# Mutating a minibinder against RNA polymerase factor sigma-70

The starting design was a helical minibinder of 76 residues, set against a sequence from RNA polymerase factor sigma-70 of Pseudomonadota.

Target sequence: MILKDVLDHSLEEIASELELSLPAVKAALHRGRTLLRQLSETSAPPAPARAVQPALLRYAQLFNAPDWDGVRAMLADDVRLDLVSRRKAAGRRDVALYFTNYAGIVGWHLVPGWLDGREVLGVYQAPGAEQPGYFVELVWREDRVVGIRDFRYVPYIAQEARFTPA

Starting design: MSAEERLEKFYNSLSPEEKSVARQVIFELVYDNFERALEIASKFAEDGDFMVALYEAVKVFAPKYISQFLSYLKSR

In silico complex, binder last:
């Protein structure tokens, strides 16, 4: 019921943007979740844990120490930050300011691992946490970080995620 | 309610396997890989609730592609 109200609002916005009647948009989109539900009919066992690239291990080690000079030294000159849904920054100087967010907070711990076949850092936000609160993904050029994608402000993505620590 | 709040409500309604698909789409949108995000999502093109939620995801994570996404919806 609540979800229905949410989707009806989105349908009305789409209709307005496309300059179509609501019935025309509904017909074009075939309202329902039939195809997505088919995924739940087949369950595969979790993939075994794999080794992550050594640079990701190094980054996490430096970050957790913390050794901020060491972390900054891993950044490429053209590094870009995407603090997802909030802001972007570019260049080593501006991106390095991002680390002050972590330096001012206690209790976090980064764990390299796998999420949906991608190498990520799980961010555990409290001692004894059993699951990451959110994820950070790095983009690499060799052993230099050219991209940081931090999902801190969209933590719902981590709910029920199957994260496999490395 | 904001686009992000609508997207969160939809995402929370998904099973873990459905969430995995949604996360993959969101990651491709964040990566500026709109064509790859749409390729994954097009497998569910007849799933109208998913396509409506994808509209919200584009608004949140890749707003520069809104016009391209609306054109895709109109042409299909």
């Amino acid at each position: 019921m609540i979800l229905k109200d949410v989707l009806d609002h989105s349908l009305e916005e789409i209709a307005s943007e496309l300059e179509l009647s609501l019935p025309a948009v509904k017909a074009a989109l075939h309202r329902g979740r039939t195809l997505l539900r088919q995924l739940s009919e087949t369950s595969a066992p979790p993939a075994p844990a794999r080794a992550v690239q050594p640079a990701l291990l190094r980054y996490a080690q430096l970050f957790n120490a913390p050794d901020w000079d060491g972390v900054r030294a891993m950044l490429a000159d053209d590094v870009r930050l995407d603090l997802v849904s909030r802001r972007k920054a570019a260049g080593r100087r501006d991106v390095a300011l991002y680390f002050t967010n972590y330096a001012g907070i206690v209790g976090w711990h980064l764990v390299p691992g796998w999420l949906d076949g991608r190498e990520v850092l799980g961010v555990y936000q409290a001692p004894g946490a059993e699951q990451p609160g959110y994820f950070v993904e790095l983009v690499w050029r060799e052993d230099r970080v050219v991209g940081i994608r931090d999902f801190r402000y969209v933590p719902y993505i981590a709910q029920e995620a199957r994260f496999t620590p490395a | 309610m904001s686009a992000e709040e609508r997207l969160e409500k939809f995402y929370n309604s998904l099973s873990p396997e459905e969430k995995s698909v949604a996360r993959q789409v969101i990651f491709e949108l964040v990566y500026d890989n709109f064509e790859r995000a749409l390729e994954i999502a097009s497998k569910f093109a007849e799933d109208g609730d998913f396509m409506v939620a994808l509209y919200e995801a584009v608004k949140v994570f890749a707003p520069k592609y809104i016009s391209q996404f609306l054109s895709y919806l109109k042409s299909r």

The binder spanned two regions of the target. Its helices 3 to 5 lay along the target's N-terminal helices and the following loop, helix 2 covered a strand surface around target Leu115 and Phe151, and helix 1 reached both target Val6 and Tyr156.

All structures and binding changes here were computed, not measured. Each step mutated the baseline, meaning the best design so far. Mutated residues belong to the binder, and their contact partners to the target.

## 1. Positions 11 and 14

Arginine went in place of Tyr11, which lay against target Tyr156 and Ile157 and hydrogen-bonded to the latter's backbone, and isoleucine in place of Leu14, which touched target Arg33. Under these mutations, predicted affinity dropped sharply. No reliable pose emerged, possibly because the tyrosine had served as an anchor.

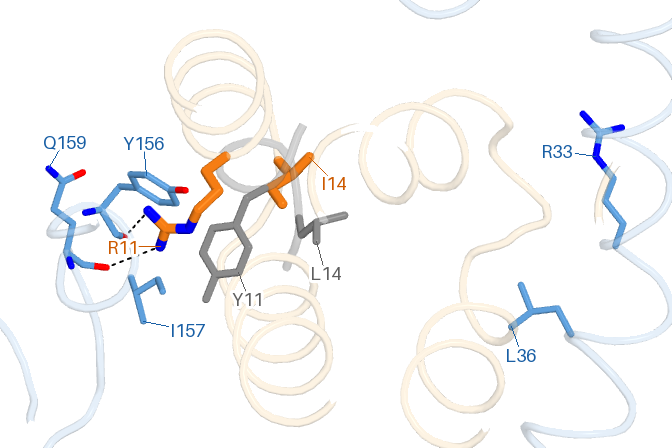
Arginine in place of Tyr11 and isoleucine in place of Leu14, with old side chains gray, new ones orange, and target residues, including Arg33, Tyr156 and Ile157, blue. Dashes in these pictures mark polar contacts in a single prediction; some don't hold up in repeat predictions, and the text doesn't count them.

## 2. Positions 11 and 76

Arginine in place of Tyr11 was next paired with isoleucine in place of Arg76, which grazed target Ala28 and Leu29. Upon these changes, the complex was predicted to form far less readily. The binder again lacked a dependable placement, casting suspicion on the shared mutation, although it was never tested alone.

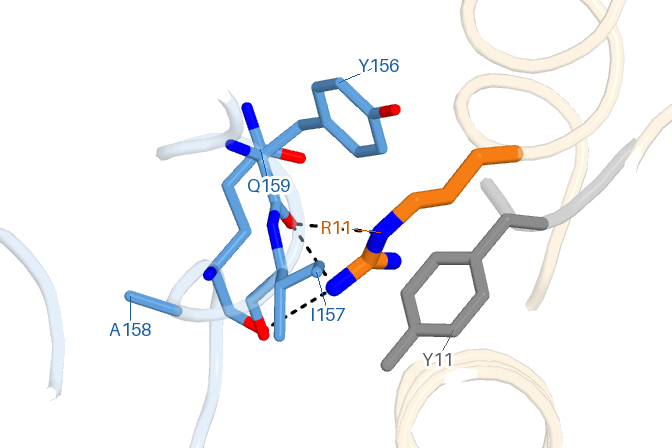
Arginine in place of Tyr11, beside target Tyr156 and Ile157.

## 3. Positions 6 and 44

Lysine went in place of Arg6, which contacted target Val6, His9 and Glu13, and tyrosine in place of Phe44, which rested on target Leu35, Leu36 and Leu39. With both introduced, computed affinity held about steady, and neither was kept. Lysine lost His9 but preserved the Glu13 salt bridge, and tyrosine met the same leucines, so conserving charge and ring apparently sufficed.

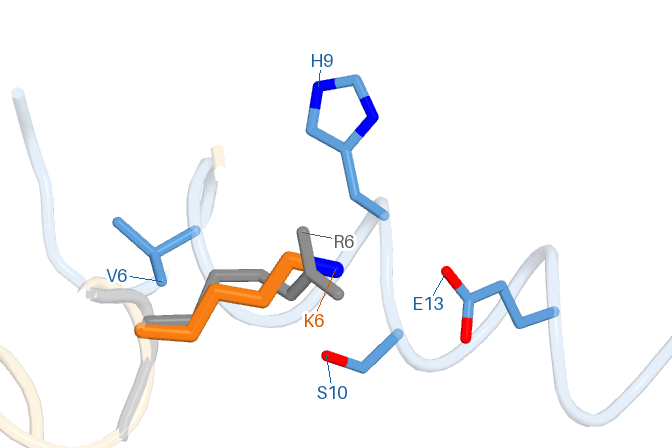
Lysine in place of Arg6, near target Val6, His9 and Glu13.

## 4. Positions 4, 52 and 76

This step put leucine in place of Glu4, a salt-bridge partner of target Arg86; tryptophan in place of Val52, which sat against target Leu7, Ser10 and Leu11; and valine in place of the lightly engaged Arg76. Under these mutations, modelled affinity fell steeply.

The pose shifted, with leucine on target Tyr156, tryptophan on Leu3, Val6 and Leu7, and valine on Ala28 and Arg31. The missing salt bridge or the bulky indole could have been responsible.

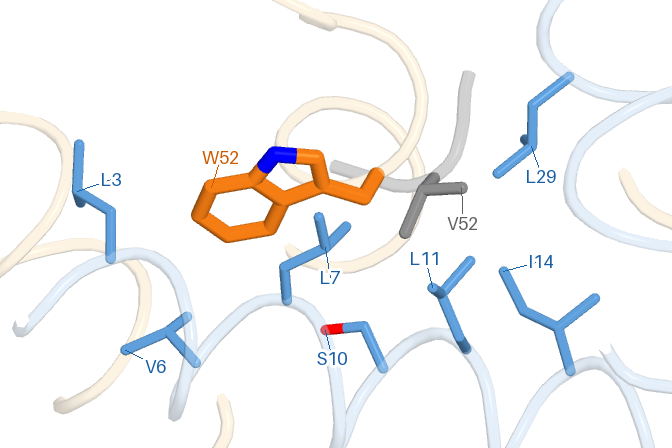
Tryptophan in place of Val52, with target Leu3, Val6, Leu7 and Leu11.

## 5. Positions 9 and 16

Leucine went in place of Lys9, which leaned on target Val6, and arginine in place of Pro16, which just reached target Glu160. Upon these changes, the modelled complex formed more readily, and this design became the baseline.

Arginine hydrogen-bonded to the Glu160 backbone, while leucine brushed target Ile2, Leu3 and Val6. The added bond and a better match to that nonpolar patch may both have helped.

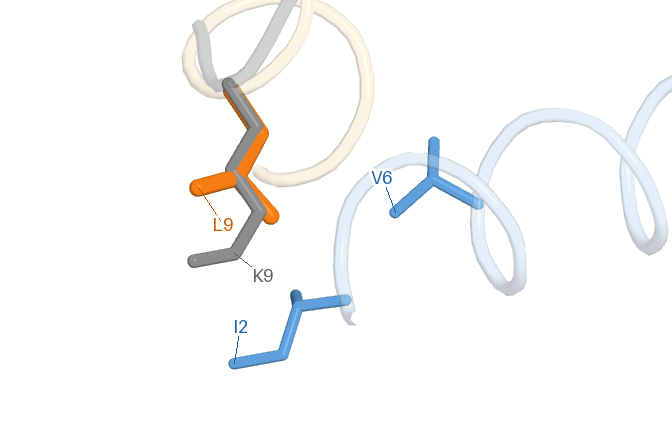
Leucine in place of Lys9, beside target Ile2 and Val6.

## 6. Positions 12, 46 and 48

The mutations were serine in place of Asn12, which skimmed target Tyr156 and Gln159; aspartate in place of Glu46, which paired with target Arg37; and glutamate in place of Gly48, whose backbone bonded to that of target Leu29. With these introduced, predicted affinity rose, and all three were carried forward.

Serine hydrogen-bonded to Gln159, aspartate formed a salt bridge with target Arg33, and glutamate lay against target Leu11 and Lys26. The shorter side chains at 12 and 46 perhaps positioned their polar groups better, but no contribution was isolated.

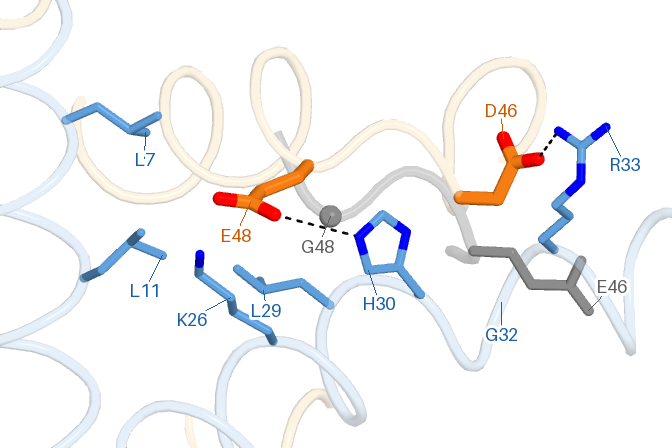
Aspartate in place of Glu46 and glutamate in place of Gly48, with target Leu11, Lys26 and Arg33.

## 7. Positions 23 and 31

Serine went in place of Arg23, which formed a salt bridge with target Asp116, bonded to the Ile157 backbone and touched Leu115 and Ala161. Asparagine went in place of Tyr31, which contacted target Arg118, Glu137, Val139 and Arg149. Under these mutations, expected affinity went far down. No credible pose remained, plausibly because serine offered neither arginine's reach nor its charge, though losing the tyrosine may have contributed.

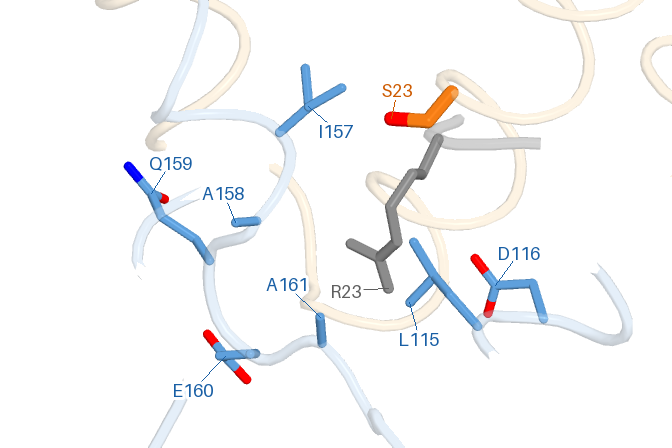
Serine in place of Arg23, overlaid on the earlier pose near target Leu115, Asp116 and Ile157.

## 8. Positions 7 and 42

Asparagine went in place of Leu7, which rested on target Tyr156, and tryptophan in place of Ser42, which scarcely met target Leu36. Upon these changes, the complex was predicted to form less readily. Tryptophan settled against Leu36, but asparagine hardly reached Tyr156, suggesting that the lost nonpolar contact outweighed the gain.

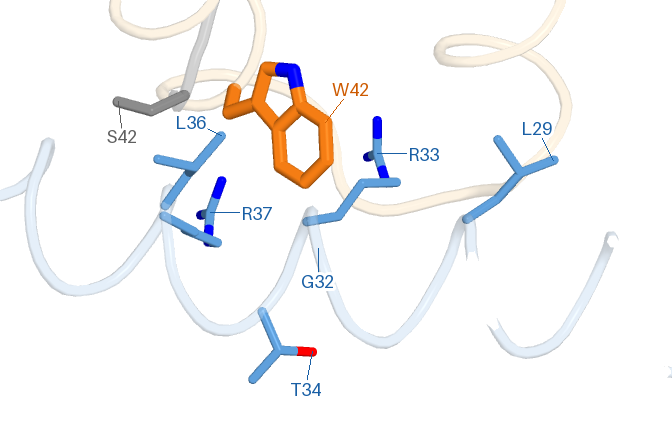
Tryptophan in place of Ser42, near target Arg33, Leu36 and Arg37.

## 9. Positions 56, 61 and 73

This step put leucine in place of Glu56, hydrogen-bonded to target Ser10 near Glu13; glutamine in place of Phe61, which covered target Val84 and Val154; and phenylalanine in place of Leu73, which touched target Leu29. With these introduced, computed affinity fell.

Leucine only grazed Ser10, glutamine bonded to target Ser85, and phenylalanine met target Ala28 and Gly32. Uncovering the valines and losing the Ser10 bond probably cost more than relieving repulsion from Glu13 returned.

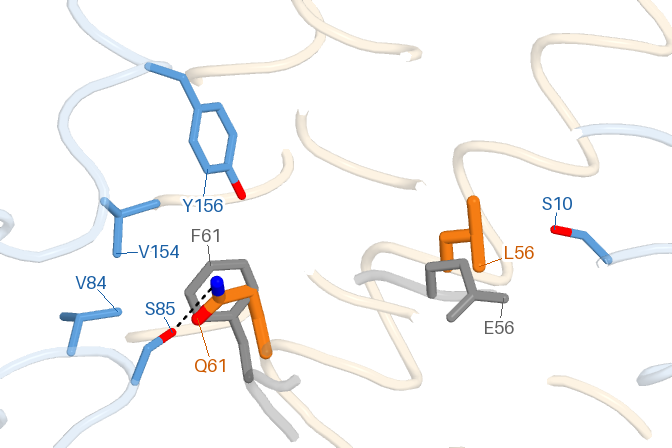
Glutamine in place of Phe61 and leucine in place of Glu56, with target Ser10, Val84, Ser85 and Val154.

## 10. Positions 31 and 49

Lysine went in place of Tyr31, which hydrogen-bonded to target Glu137 amid Arg118, Val139 and Arg149, and methionine in place of Asp49, which barely reached target Leu7. Under these mutations, predicted affinity went up, giving a new baseline.

Methionine nestled against target Leu3 and Leu7, a natural setting for a flexible nonpolar chain. Lysine's contacts offered little explanation, since it sat near the positive Arg118 and Arg149, but the two effects were not separated.

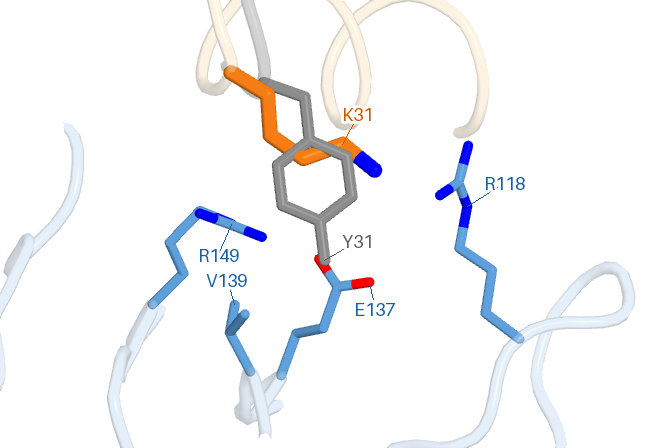
Lysine in place of Tyr31, among target Arg118, Glu137, Val139 and Arg149.

## 11. Positions 12 and 27

Arginine went in place of both Ser12, the partner of target Gln159, and Phe27, which lay across target Leu115, Arg118, Glu137 and Phe151. Upon these changes, the modelled complex formed far less readily. Its pose was uncertain. A positive charge beside Arg118, on a partly hydrophobic surface, was one plausible cause, and crowding at position 12 another.

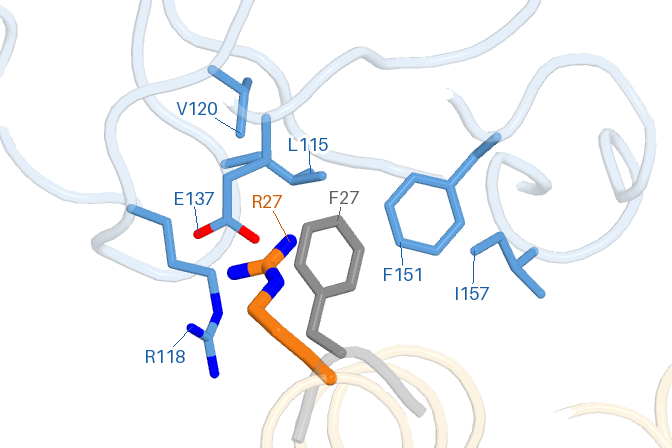
Arginine in place of Phe27, overlaid on the earlier pose by target Leu115, Arg118 and Phe151.

## 12. Positions 4, 19 and 45

Valine went in place of Glu4 and aspartate in place of Lys19, the respective salt-bridge partners of target Arg86 and Glu160. Glutamine went in place of Ala45, which touched target Gly32. With these introduced, expected affinity fell sharply. The binder could not be placed reliably, perhaps because neither bridge could form and aspartate would repel Glu160.

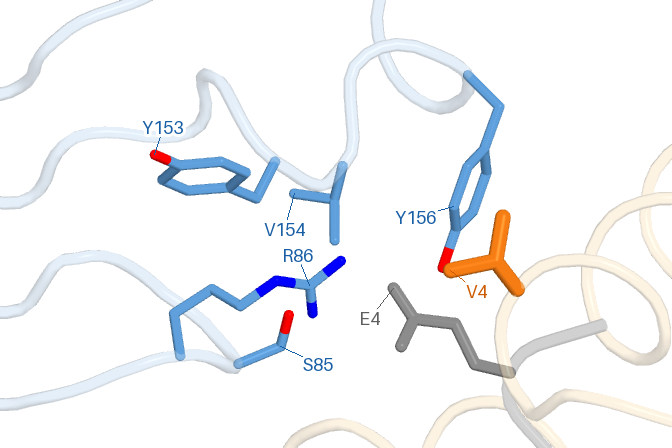
Valine in place of Glu4, overlaid on the earlier pose near target Arg86 and Tyr156.

## 13. Positions 30, 46 and 51

The mutations were isoleucine in place of Val30, which contacted target Val84 and Phe151; glutamate in place of Asp46, whose backbone bonded to target His30; and lysine in place of Met51, which brushed target Leu29. Under these mutations, modelled affinity went down.

In a shifted pose, isoleucine kept valine's partners, glutamate had no lasting contact, and lysine skimmed target Leu18. Extra bulk at 30 or 46 may have displaced the binder.

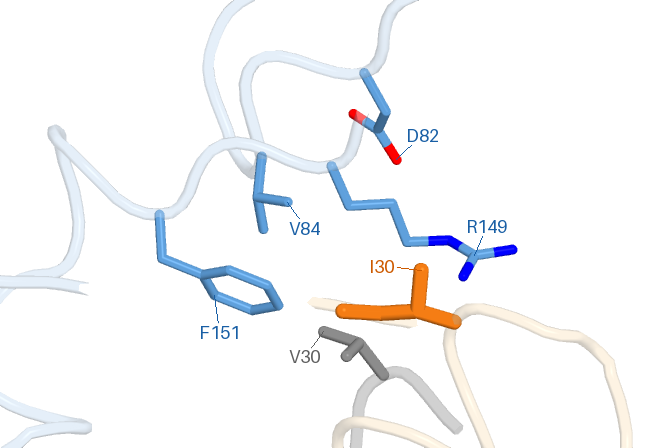
Isoleucine in place of Val30, beside target Val84 and Phe151.

## 14. Positions 7 and 39

Lysine went in place of Leu7, the neighbor of target Tyr156, and asparagine in place of Glu39, which had no consistent partner. Upon these changes, the complex was predicted to form less readily.

Lysine still touched Tyr156 and added a hydrogen bond, while asparagine grazed target Leu39. However, binder Glu4 lost its bridge to target Arg86, possibly disturbed by the new charge nearby.

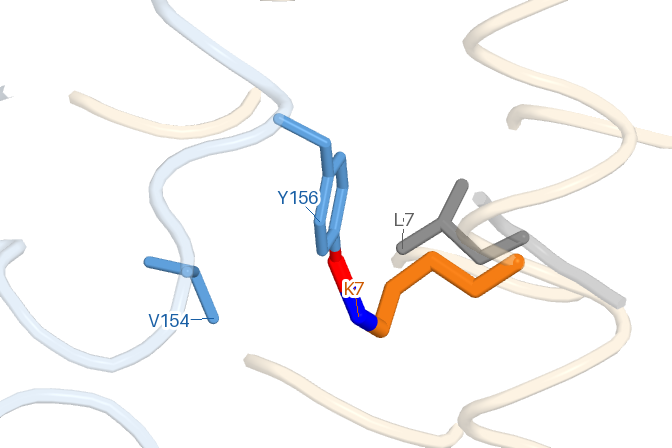
Lysine in place of Leu7, with target Val154 and Tyr156.

## 15. Positions 16 and 27

Glutamate went in place of Arg16, which bonded to the target's Glu160 backbone beside Arg162, and tryptophan in place of Phe27, on the target's Leu115 and Phe151 patch. With both introduced, computed affinity fell.

Glutamate paired with Arg162 but approached the negative Glu160, and tryptophan added target Val120 and a hydrogen bond to Glu137. The pose shifted and helix 1 lost some contacts, so local gains may have compromised the wider fit.

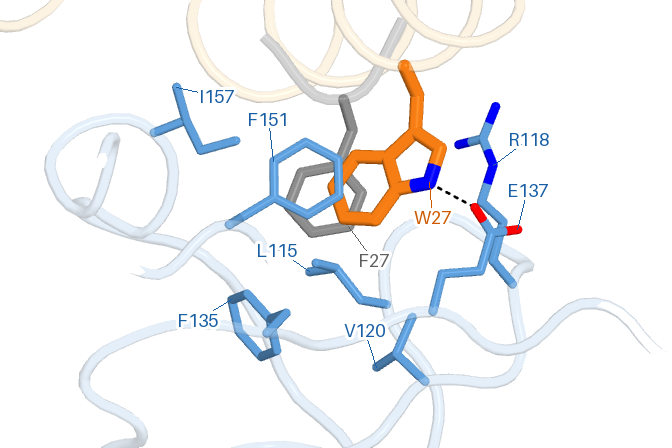
Tryptophan in place of Phe27, among target Leu115, Val120, Glu137 and Phe151.

## 16. Positions 4 and 7

Arginine went in place of Glu4 and tyrosine in place of Leu7. Both old residues touched target Tyr156, and Glu4 also paired with target Arg86. Under these mutations, predicted affinity dropped steeply.

Both replacements still met Tyr156, but the salt bridge vanished, the pose moved and binder Tyr11 left Tyr156. Charge reversal and crowding were likely contributors.

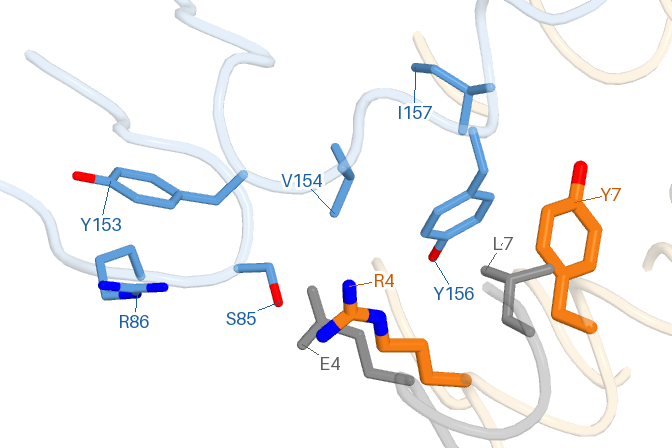
Arginine in place of Glu4 and tyrosine in place of Leu7, near target Arg86 and Tyr156.

## 17. Positions 27 and 42

Threonine went in place of Phe27, which spanned target Leu115, Arg118, Glu137 and Phe151, and alanine in place of Ser42, which touched target Leu35. Upon these changes, the modelled complex formed less readily. Threonine made only glancing contacts, apparently too small to cover the patch, and alanine found no steady partner.

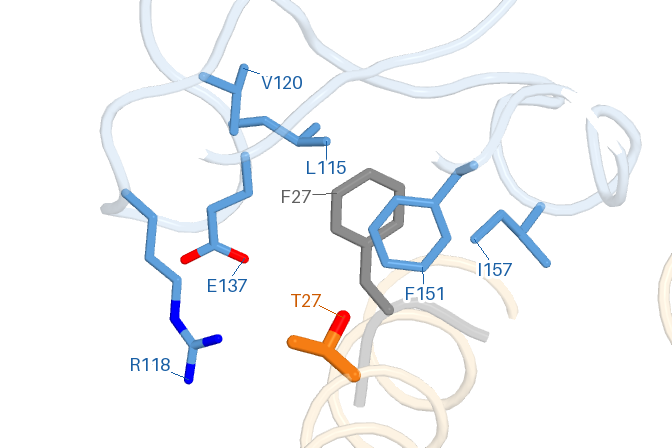
Threonine in place of Phe27, with target Arg118, Glu137 and Phe151.

## 18. Positions 7 and 16

Phenylalanine went in place of Leu7, on target Tyr156, and methionine in place of Arg16, along target Glu160 and Arg162. With both introduced, expected affinity fell. Those partners were retained, so local contacts did not explain the decline, although the pose shifted and binder Met1 and Arg6 left target Val6.

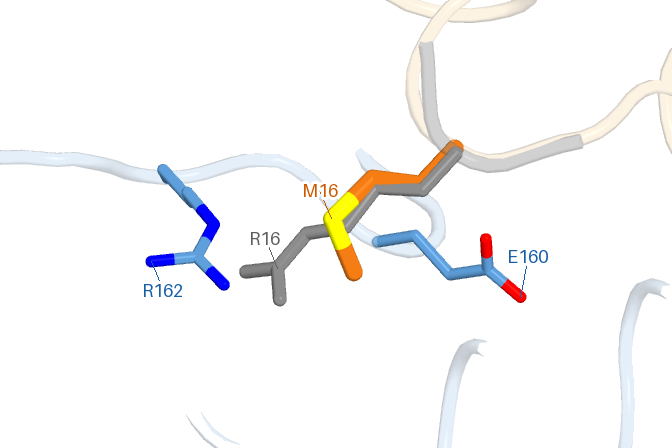
Methionine in place of Arg16 by target Glu160 and Arg162, with the old binder overlaid on the new pose.

## The resulting design

The best design came from step 10 and was predicted to bind far better than the start. It carried Leu9 and Arg16 from step 5; Ser12, Asp46 and Glu48 from step 6; and Lys31 and Met49 from step 10.

Final design: MSAEERLELFYSSLSREEKSVARQVIFELVKDNFERALEIASKFADDEMFMVALYEAVKVFAPKYISQFLSYLKSR

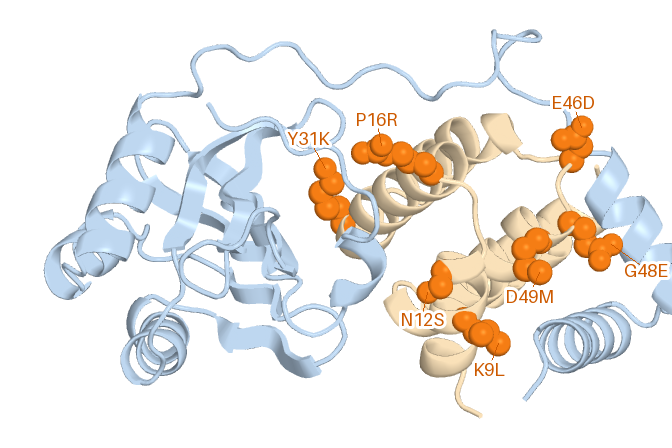
The whole final complex, with the target pale blue, the binder pale orange and side chains that differ from the start as orange spheres.

## What the predictions favored

Because mutations came in groups, these preferences remained inferences. Around target Tyr156 and Ile157, the predictions favored leucine at binder position 7, tyrosine at 11 and arginine at 23, which also paired with target Asp116. Binder Glu4 and Lys19 supplied flanking salt bridges to target Arg86 and Glu160, while binder Ser12 and Arg16 hydrogen-bonded to target Gln159 and the Glu160 backbone.

Nonpolar side chains suited two other surfaces. Binder Phe27, Val30 and Phe61 covered the area around target Val84, Leu115 and Phe151, and binder Leu9, Met49 and Val52 lined the target's N-terminal helical region. Conservative changes at binder positions 6 and 44 were tolerated.

The predictions disfavored designs that removed the binder's acid at 4, reversed the charge at 19, replaced Leu7, Tyr11 or Arg23, or made 27 or 61 polar. They also argued against added bulk at 7, 27, 30 or 52, which came with shifted poses and weaker computed binding even where new contacts appeared.